# Reading side chains: a minibinder against toxin HigB-1

The target is HigB-1, the toxin of a bacterial toxin–antitoxin pair. The candidate binder is a 64-residue helical miniprotein.

Target sequence: MIKNFASRETENLFRGRSPQRLPGDLQRRTLRKLSAINAAVALGDLRRIPGNRLEKLKGARSGQHSVRINDQWRICFVWRDGDAHEVEIVDYHR

Starting binder sequence: METEREILMGIYMALTALTESNDPEARKEARKLYRKYKDYLKKNYEKYKHLFPKKDFDFDEYDQ

Computed backbone of the complex, before any changes:
């Protein structure tokens, strides 16, 4: 379950409030992935979904995981005790 | 019997492939998986309407 967010924009998207930074199709994809993170009880749940490209992050985001939205955007979060914390949409320009 | 969580993960898996994959075989399998769970999702619209885009509740129009 998602316990908290690291950005107001990410929380607004999840709660159905009008974040306008993303195109509409990308907003729908992001909401679907946030919903999957909220429903997951273990990282294996997210790892089994094709296209998520679940990754344990290194460097400045050590201790976090990411789920891929597309080549540019990811959802980063801390996974702790079966819950997602500090959930944030991040611009991964690649 | 499948649990609610297993059903939701199956739906997320199917919709991810349908919307993000260009592989015809992956899309074919994803459509079969979506068809398996779409009635459950529709019957439980009020329960899940905040977890899925509205389009996901009537994805049958996805033909390409």
């Amino acid at each position: 379950m998602i316990k908290n967010f690291a950005s107001r924009e990410t929380e607004n998207l999840f709660r159905g409030r009008s974040p306008q930074r993303l195109p509409g199709d990308l907003q729908r994809r992001t909401l679907r992935k946030l919903s999957a993170i909220n429903a997951a009880v273990a990282l294996g749940d997210l790892r089994r979904i094709p296209g998520n490209r679940l990754e344990k992050l290194k460097g400045a985001r050590s201790g976090q995981h990411s789920v891929r939205i597309n080549d540019q955007w990811r959802i980063c979060f801390v996974w702790r005790d079966g819950d997602a914390h500090e959930v944030e949409i991040v611009d991964y320009h690649r | 019997m499948e649990t609610e969580r297993e059903i939701l993960m199956g739906i997320y898996m199917a919709l991810t492939a349908l919307t993000e994959s260009n592989d015809p075989e992956a899309r074919k399998e994803a459509r079969k998986l979506y068809r398996k769970y779409k009635d459950y999702l529709k019957k439980n619209y009020e329960k899940y309407k905040h977890l899925f885009p509205k389009k996901d509740f009537d994805f049958d129009e996805y033909d390409q």

The site on the target is largely helical. Positively charged Arg28, Arg29, Arg32 and Lys33 lie along one stretch with Leu31 and the small residues Ser35, Ala36 and Ala39. Nearby target loops supply Val41, Ile49, Pro50 and Gly51.

All structures and outcomes here are computed rather than measured, with each substitution's effect inferred from how a structure prediction model rates the interface. Each round alters the best design so far, called the incumbent, and is judged against it.

## Round 1

Q: What does R5V, near the start of the binder's first helix, do to the starting design?

A: It is predicted to diminish binding. Binder Arg5 rests against target Val41, whereas the valine variant cannot be placed on the target with confidence. Pairing valine with valine sounds sensible, but the short, branched side chain may lack the necessary reach.

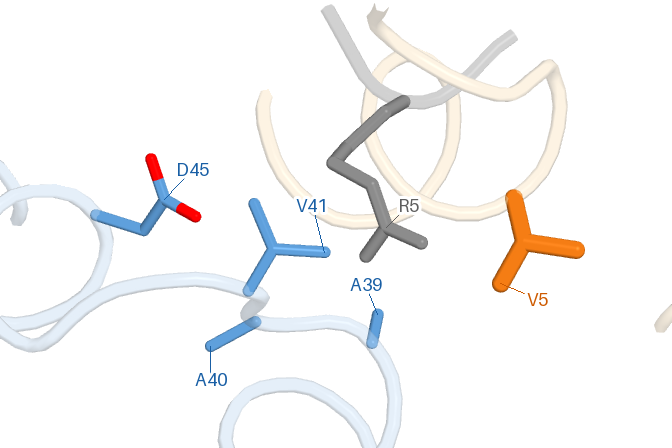
R5V overlaid on the incumbent's pose, with the old side chain gray, the new one orange, and target Ala39, Val41 and Asp45 blue. In every panel, a dashed line is a polar contact in that particular model; the text follows the consensus of the predictions, so the two can differ.

## Round 2

Q: How does E20V fare, farther along the same helix?

A: The variant is less likely to bind, by the model. Binder Glu20 lies against target Arg29 and forms salt bridges with it and with Lys33. Valine cannot pair with those positive charges, which may be why no reliable complex emerges.

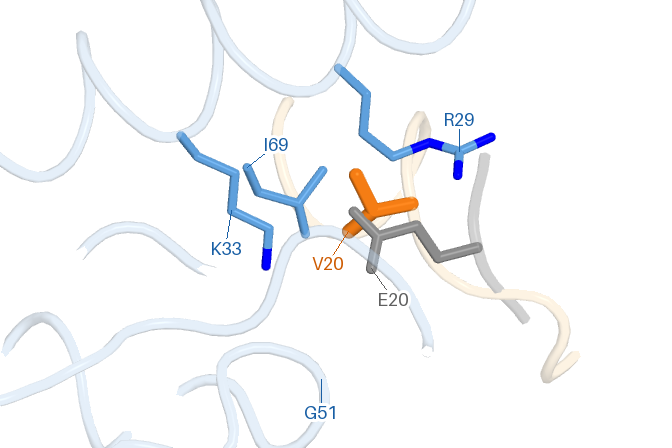
E20V beside target Arg29, Lys33, Gly51 and Ile69.

## Round 3

Q: What happens with R5M, which puts a flexible, uncharged side chain at binder position 5?

A: It scores below the incumbent. Methionine could in principle cover target Val41 as arginine does, yet the binder's placement becomes uncertain. A flexible nonpolar chain alone appears insufficient here.

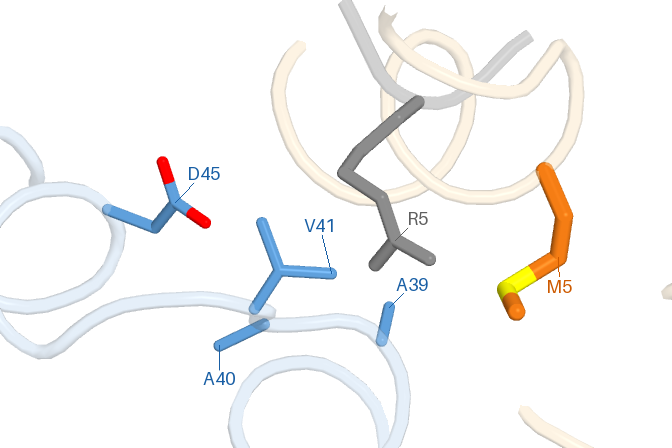
R5M overlaid on the incumbent's pose, near target Ala39, Val41 and Asp45.

## Round 4

Q: And R5Y, with an aromatic ring in that spot?

A: The substitution is predicted to be damaging. The model no longer settles on an arrangement, so nothing shows the ring taking over arginine's contact with target Val41. Tyrosine may be too rigid, or the lost charge may matter.

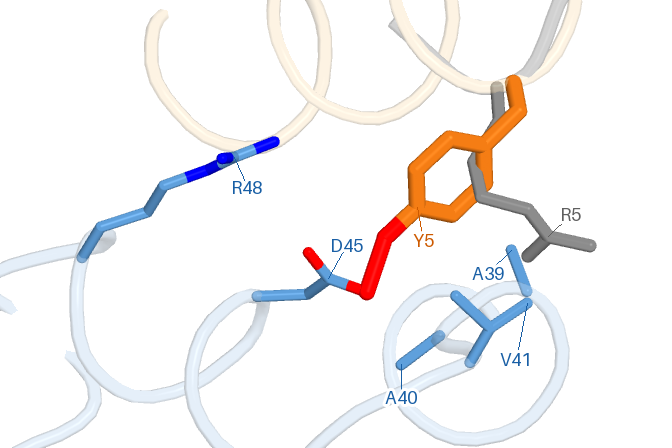
R5Y with target Ala39, Val41, Asp45 and Arg48.

## Round 5

Q: What follows from E20F, which trades an acid on the first helix for a nonpolar ring?

A: Predicted binding diminishes. Phenylalanine cannot reproduce the salt bridges from binder Glu20 to target Arg29 and Lys33, and its complex is too uncertain to inspect. Since small and large nonpolar replacements both lose, the negative charge is probably what counts.

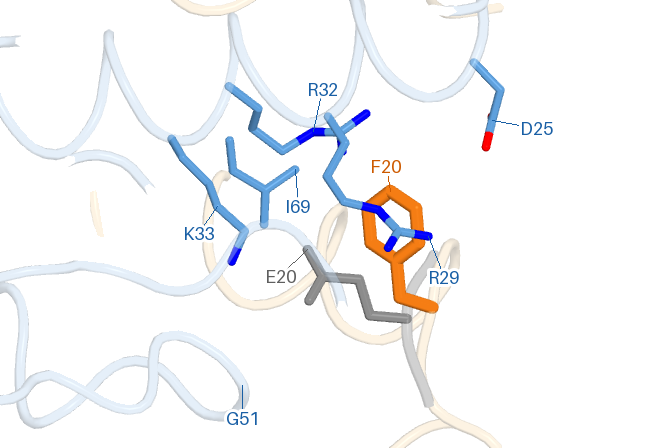
E20F overlaid on the incumbent's pose, among target Asp25, Arg29, Arg32 and Lys33.

## Round 6

Q: How does the binder's first helix respond to T16Y?

A: This variant scores below the starting design, which remains the incumbent. Binder Thr16 sits against target Ile49, but with tyrosine there is no dependable docking. The space beside that target loop may be too tight for a ring.

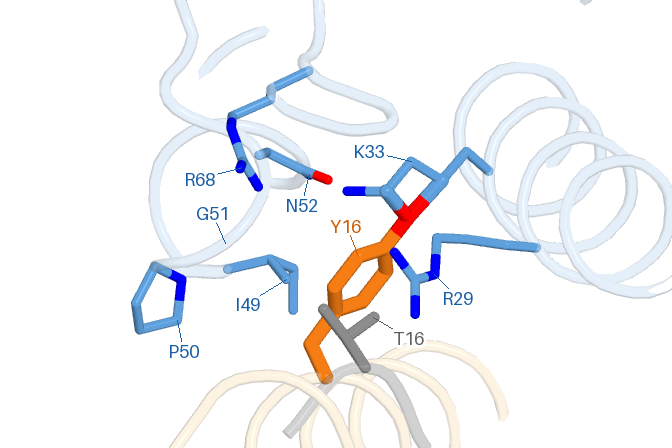
T16Y near target Lys33, Ile49, Pro50, Gly51 and Asn52.

## Round 7

Q: Y12F removes a hydroxyl group from the middle of the first helix. What is the effect?

A: It is predicted to boost binding, and the variant becomes the incumbent. Binder Tyr12 lay against target Ser35 and Ala36, and Phe12 keeps those contacts while also reaching Arg32. A wholly nonpolar side chain plausibly suits the alanine and the hydrocarbon stem of the arginine.

The interface also shifts elsewhere. Binder Thr16 now meets target Gly51, binder Ala26 meets target Pro50, and binder Lys49 makes a backbone hydrogen bond with target Arg28. Meanwhile, binder Pro53 leaves target Arg28, and binder Asp56 loses its salt bridge to target Arg32. The gain may reflect this whole adjustment.

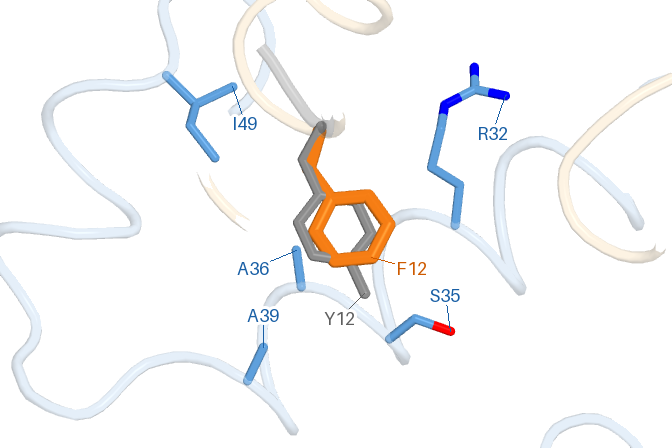
Y12F with target Arg32, Ser35, Ala36 and Ile49.

## Round 8

Q: With binder Phe12 in place, what does T16L do?

A: The design becomes far less likely to bind, by the model. Binder Thr16 touches target Ile49 and Gly51, while the leucine variant finds no convincing position. Leucine and tyrosine are both larger than threonine, suggesting limited room, although threonine's particular shape and polarity could also contribute.

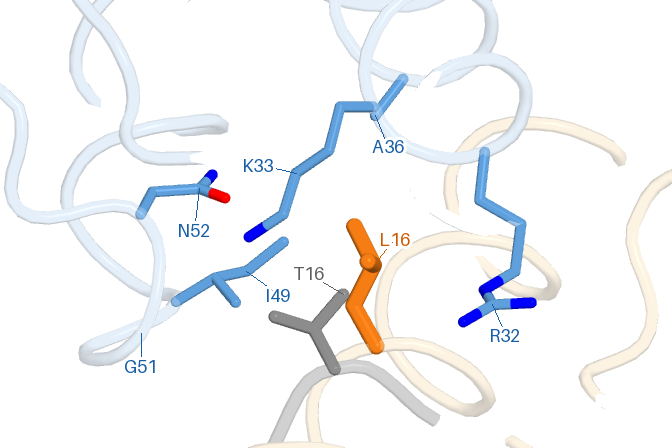
T16L among target Arg32, Lys33, Ile49 and Gly51.

## Round 9

Q: Where does R5W, with the largest aromatic side chain, rank?

A: It scores far below the incumbent. There, binder Arg5 contacts target Ala39 and Val41 and donates a hydrogen bond to the Ala39 backbone. Tryptophan leaves the complex unresolved, perhaps because its stiff rings cannot combine that packing and polar contact.

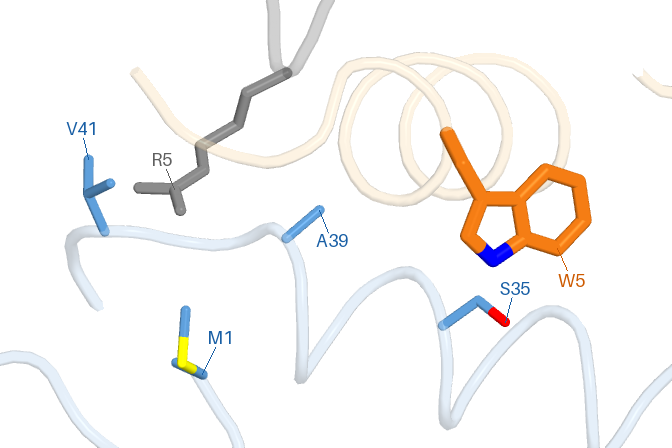
R5W overlaid on the incumbent's pose, with target Met1, Ser35, Ala39 and Val41.

## Round 10

Q: What about R5K, an exchange of one positive residue for another?

A: It is predicted to diminish binding. Binder Lys5 still touches target Val41, but loses both the packing and the hydrogen bond at target Ala39. Charge alone therefore seems insufficient. Taken together, the replacements suggest that arginine's reach and its broad hydrogen-bonding tip suit this position.

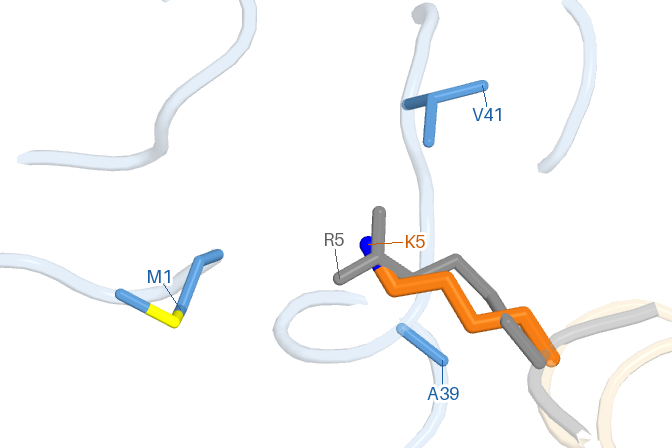
R5K beside target Met1, Ala39 and Val41.

## Round 11

Q: F12W enlarges the ring at binder position 12. How does it compare?

A: The model rates it less likely to bind. Binder Phe12 fits against target Arg32, Ser35 and Ala36, whereas tryptophan yields no trustworthy arrangement. Extra bulk may keep the binder and target helices apart.

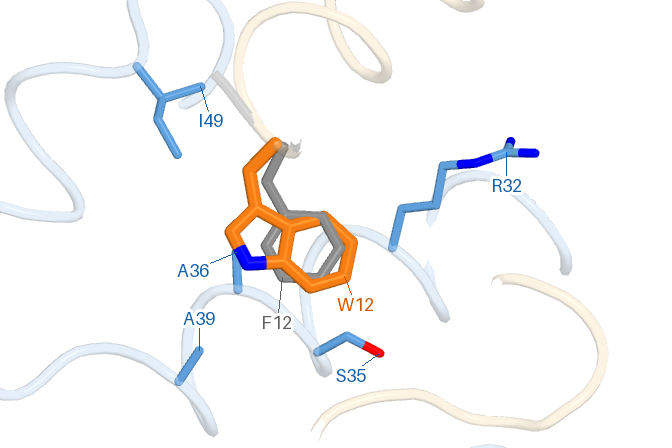
F12W facing target Arg32, Ser35, Ala36 and Ala39.

## Round 12

Q: What comes of F52L, in the loop after the binder's second helix?

A: The substitution is predicted to be advantageous and is carried forward alongside Phe12. Binder Phe52 only grazed target Arg28, while Leu52 makes a backbone hydrogen bond with it. Leucine's side chain cannot form hydrogen bonds, so its effect is probably indirect, perhaps letting the loop sit more favorably.

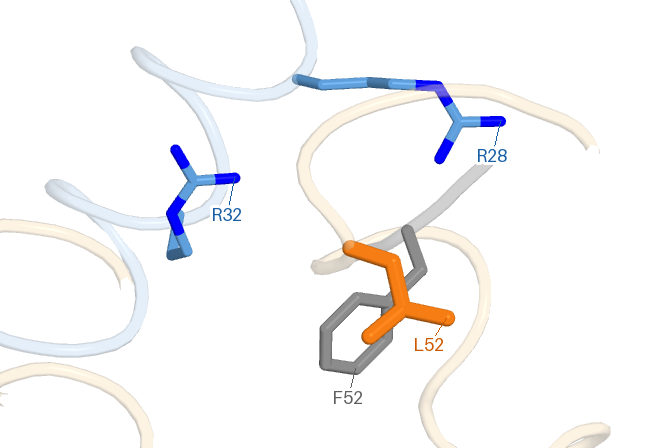
F52L near target Arg28 and Arg32.

## Round 13

Q: How does L52Q, a polar option at the same loop position, perform?

A: It scores below the incumbent, so Leu52 stays. Binder Gln52 lacks the backbone hydrogen bond and merely brushes target Arg28 and Arg32. Binder Phe12 also loses target Arg32, and binder Ala17 and Ala26 lose target Pro50. A hydrogen bond gained between binder Thr19 and target Arg32 apparently does not compensate. This loop position seems to influence how the helices sit.

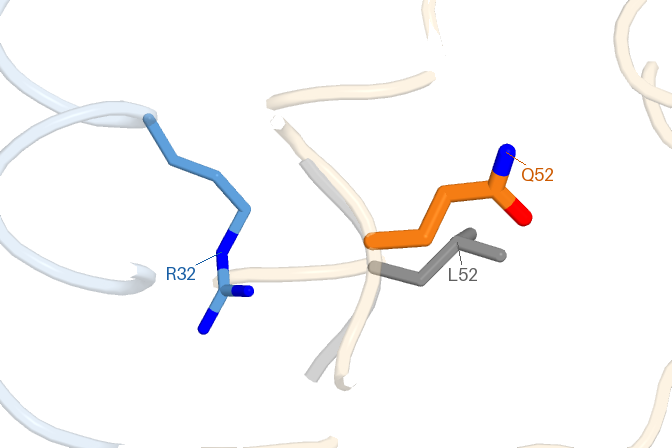
L52Q beside target Arg32.

## Round 14

Q: M13S puts a short polar side chain into the first helix. What results?

A: Predicted binding falls sharply. Binder Met13 lies against target Arg48 and Ile49, but serine only skims those residues and Pro50. The contact between binder Ala26 and target Pro50 disappears too. Methionine's long nonpolar chain probably fills space that serine leaves empty.

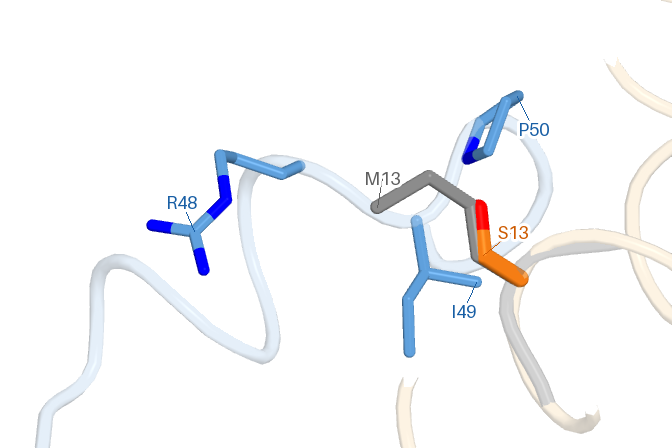
M13S with target Arg48, Ile49 and Pro50.

## Round 15

Q: What is the effect of A26I, on the binder's second helix?

A: It is predicted to be severely damaging. Binder Ala26 already reaches target Pro50 with just a methyl group, and with isoleucine the model cannot confidently seat the binder. Where surfaces already meet, a larger hydrophobic residue may simply crowd them.

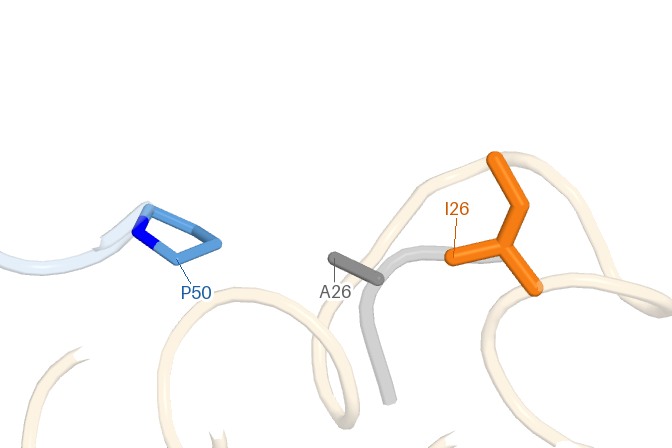
A26I overlaid on the incumbent's pose, next to target Pro50.

## Round 16

Q: How does the design fare with L51G, at the end of the second helix?

A: It scores far below the incumbent. Binder Leu51 nestles against target Leu31 and makes a backbone hydrogen bond with target Arg32, while the glycine variant has no well-defined placement. Glycine removes the nonpolar side chain and loosens the backbone, and either could explain the loss.

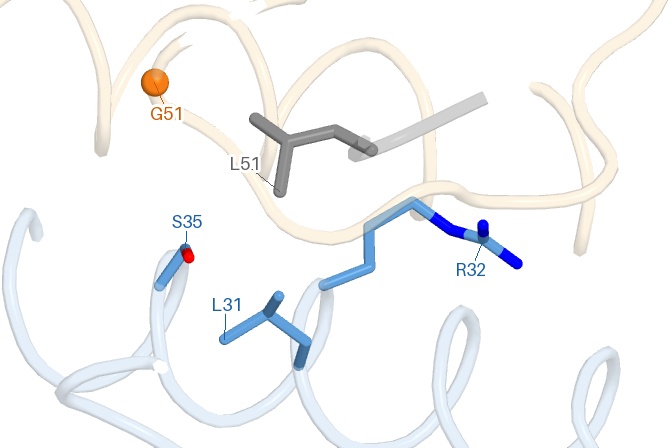
L51G overlaid on the incumbent's pose, with target Leu31, Arg32 and Ser35.

## Round 17

Q: And L51R, which puts a long, charged side chain there?

A: By the model, binding becomes much less likely. No credible complex replaces the one in which binder Leu51 met target Leu31, and arginine would bring positive charge close to target Arg32. Read with the glycine result, this suggests a need for nonpolar packing that length alone cannot meet.

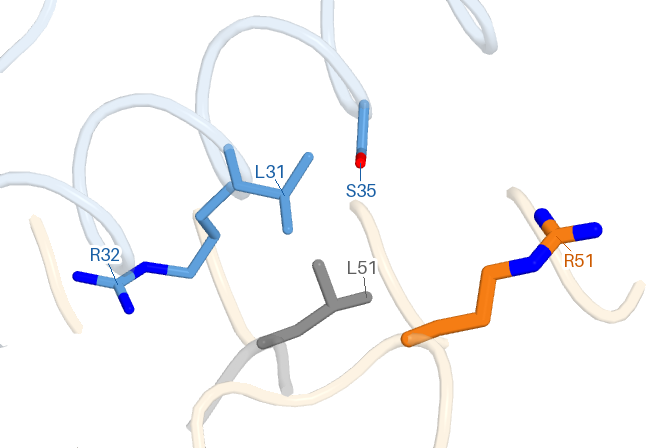
L51R overlaid on the incumbent's pose, near target Leu31, Arg32 and Ser35.

## Round 18

Q: F12I replaces a ring on the first helix with a branched aliphatic side chain. What happens?

A: It is predicted to boost binding greatly, and this variant becomes the incumbent. Binder Ile12 touches target Arg32, Ser35 and Ala36, just as phenylalanine did. Elsewhere, binder Met9 regains contact with target Ala36 and binder Thr19 regains a hydrogen bond to target Arg32, both features of the starting design. Binder Thr16 loses target Gly51.

A compact nonpolar residue may let the helices fit more closely, which would agree with tyrosine and tryptophan both ranking below phenylalanine. The contacts alone do not explain the size of the gain.

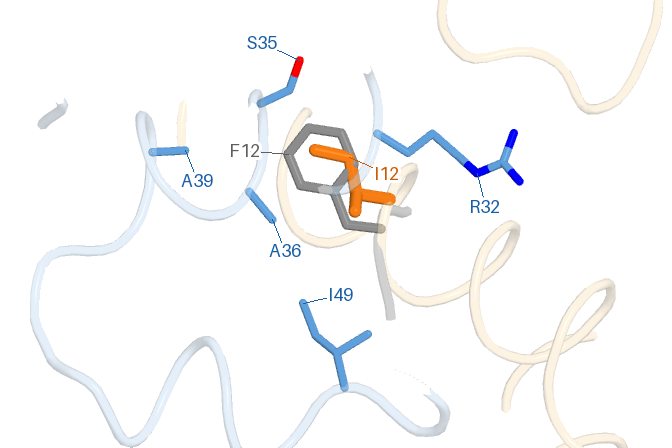
F12I with target Arg32, Ser35, Ala36 and Ile49.

## Round 19

Q: What does L8W do, one helical turn before binder Ile12?

A: The substitution is predicted to be highly damaging and is not kept. Binder Leu8 makes only glancing contact with target Ala39, yet tryptophan leaves the binder's position in doubt. So slight a contact does not explain the loss, though the larger side chain might obstruct the target or disturb the binder's own fold.

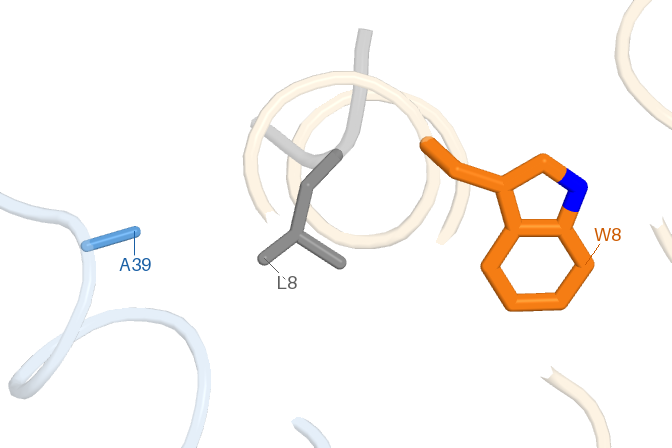
L8W overlaid on the incumbent's pose, beside target Ala39.

## What this target wants from a binder

The best design of the series carries Y12I + F52L relative to the start. It scores far above the starting design, and its interface is predicted with confidence.

Final binder sequence: METEREILMGIIMALTALTESNDPEARKEARKLYRKYKDYLKKNYEKYKHLLPKKDFDFDEYDQ

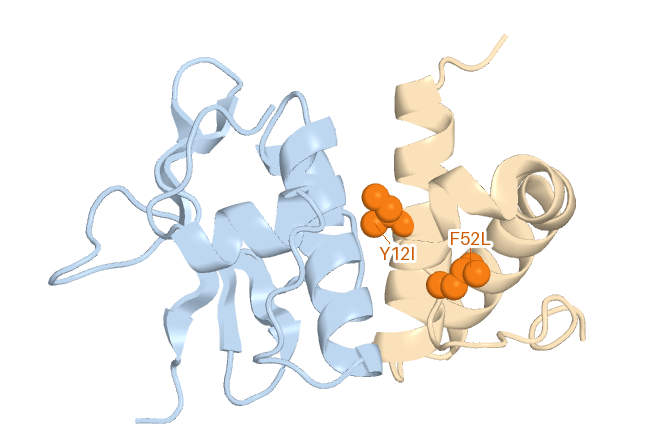
The whole final complex, with the target pale blue, the binder pale orange, and the side chains of Y12I + F52L as orange spheres.

The predictions favor a first helix that presents well-sized nonpolar side chains. Binder position 12 does best with compact isoleucine against target Arg32, Ser35 and Ala36. Binder Met13 supplies the reach to target Arg48 and Ile49 that serine lacks. Beside the target's Ile49 and Pro50, small residues are preferred, namely binder Thr16 and, on the second helix, Ala26.

Charged residues flank this patch. Binder Arg5, against target Ala39 and Val41, outranks every replacement tried, and binder Glu20 complements target Arg29 and Lys33. Farther along the binder, the model prefers Leu51 against target Leu31. It also favors leucine at binder position 52, although that residue's hydrogen bond is not among the final contacts. Binder Met9, Leu15, Ala17, Thr19, Lys49 and His50 touch the target as well, but their preferences are untested.

The changes to avoid, by these predictions, are added bulk at binder positions 8, 12, 16 and 26, loss of the nonpolar side chains at 13 and 51, replacement of Arg5, and removal of the negative charge at 20.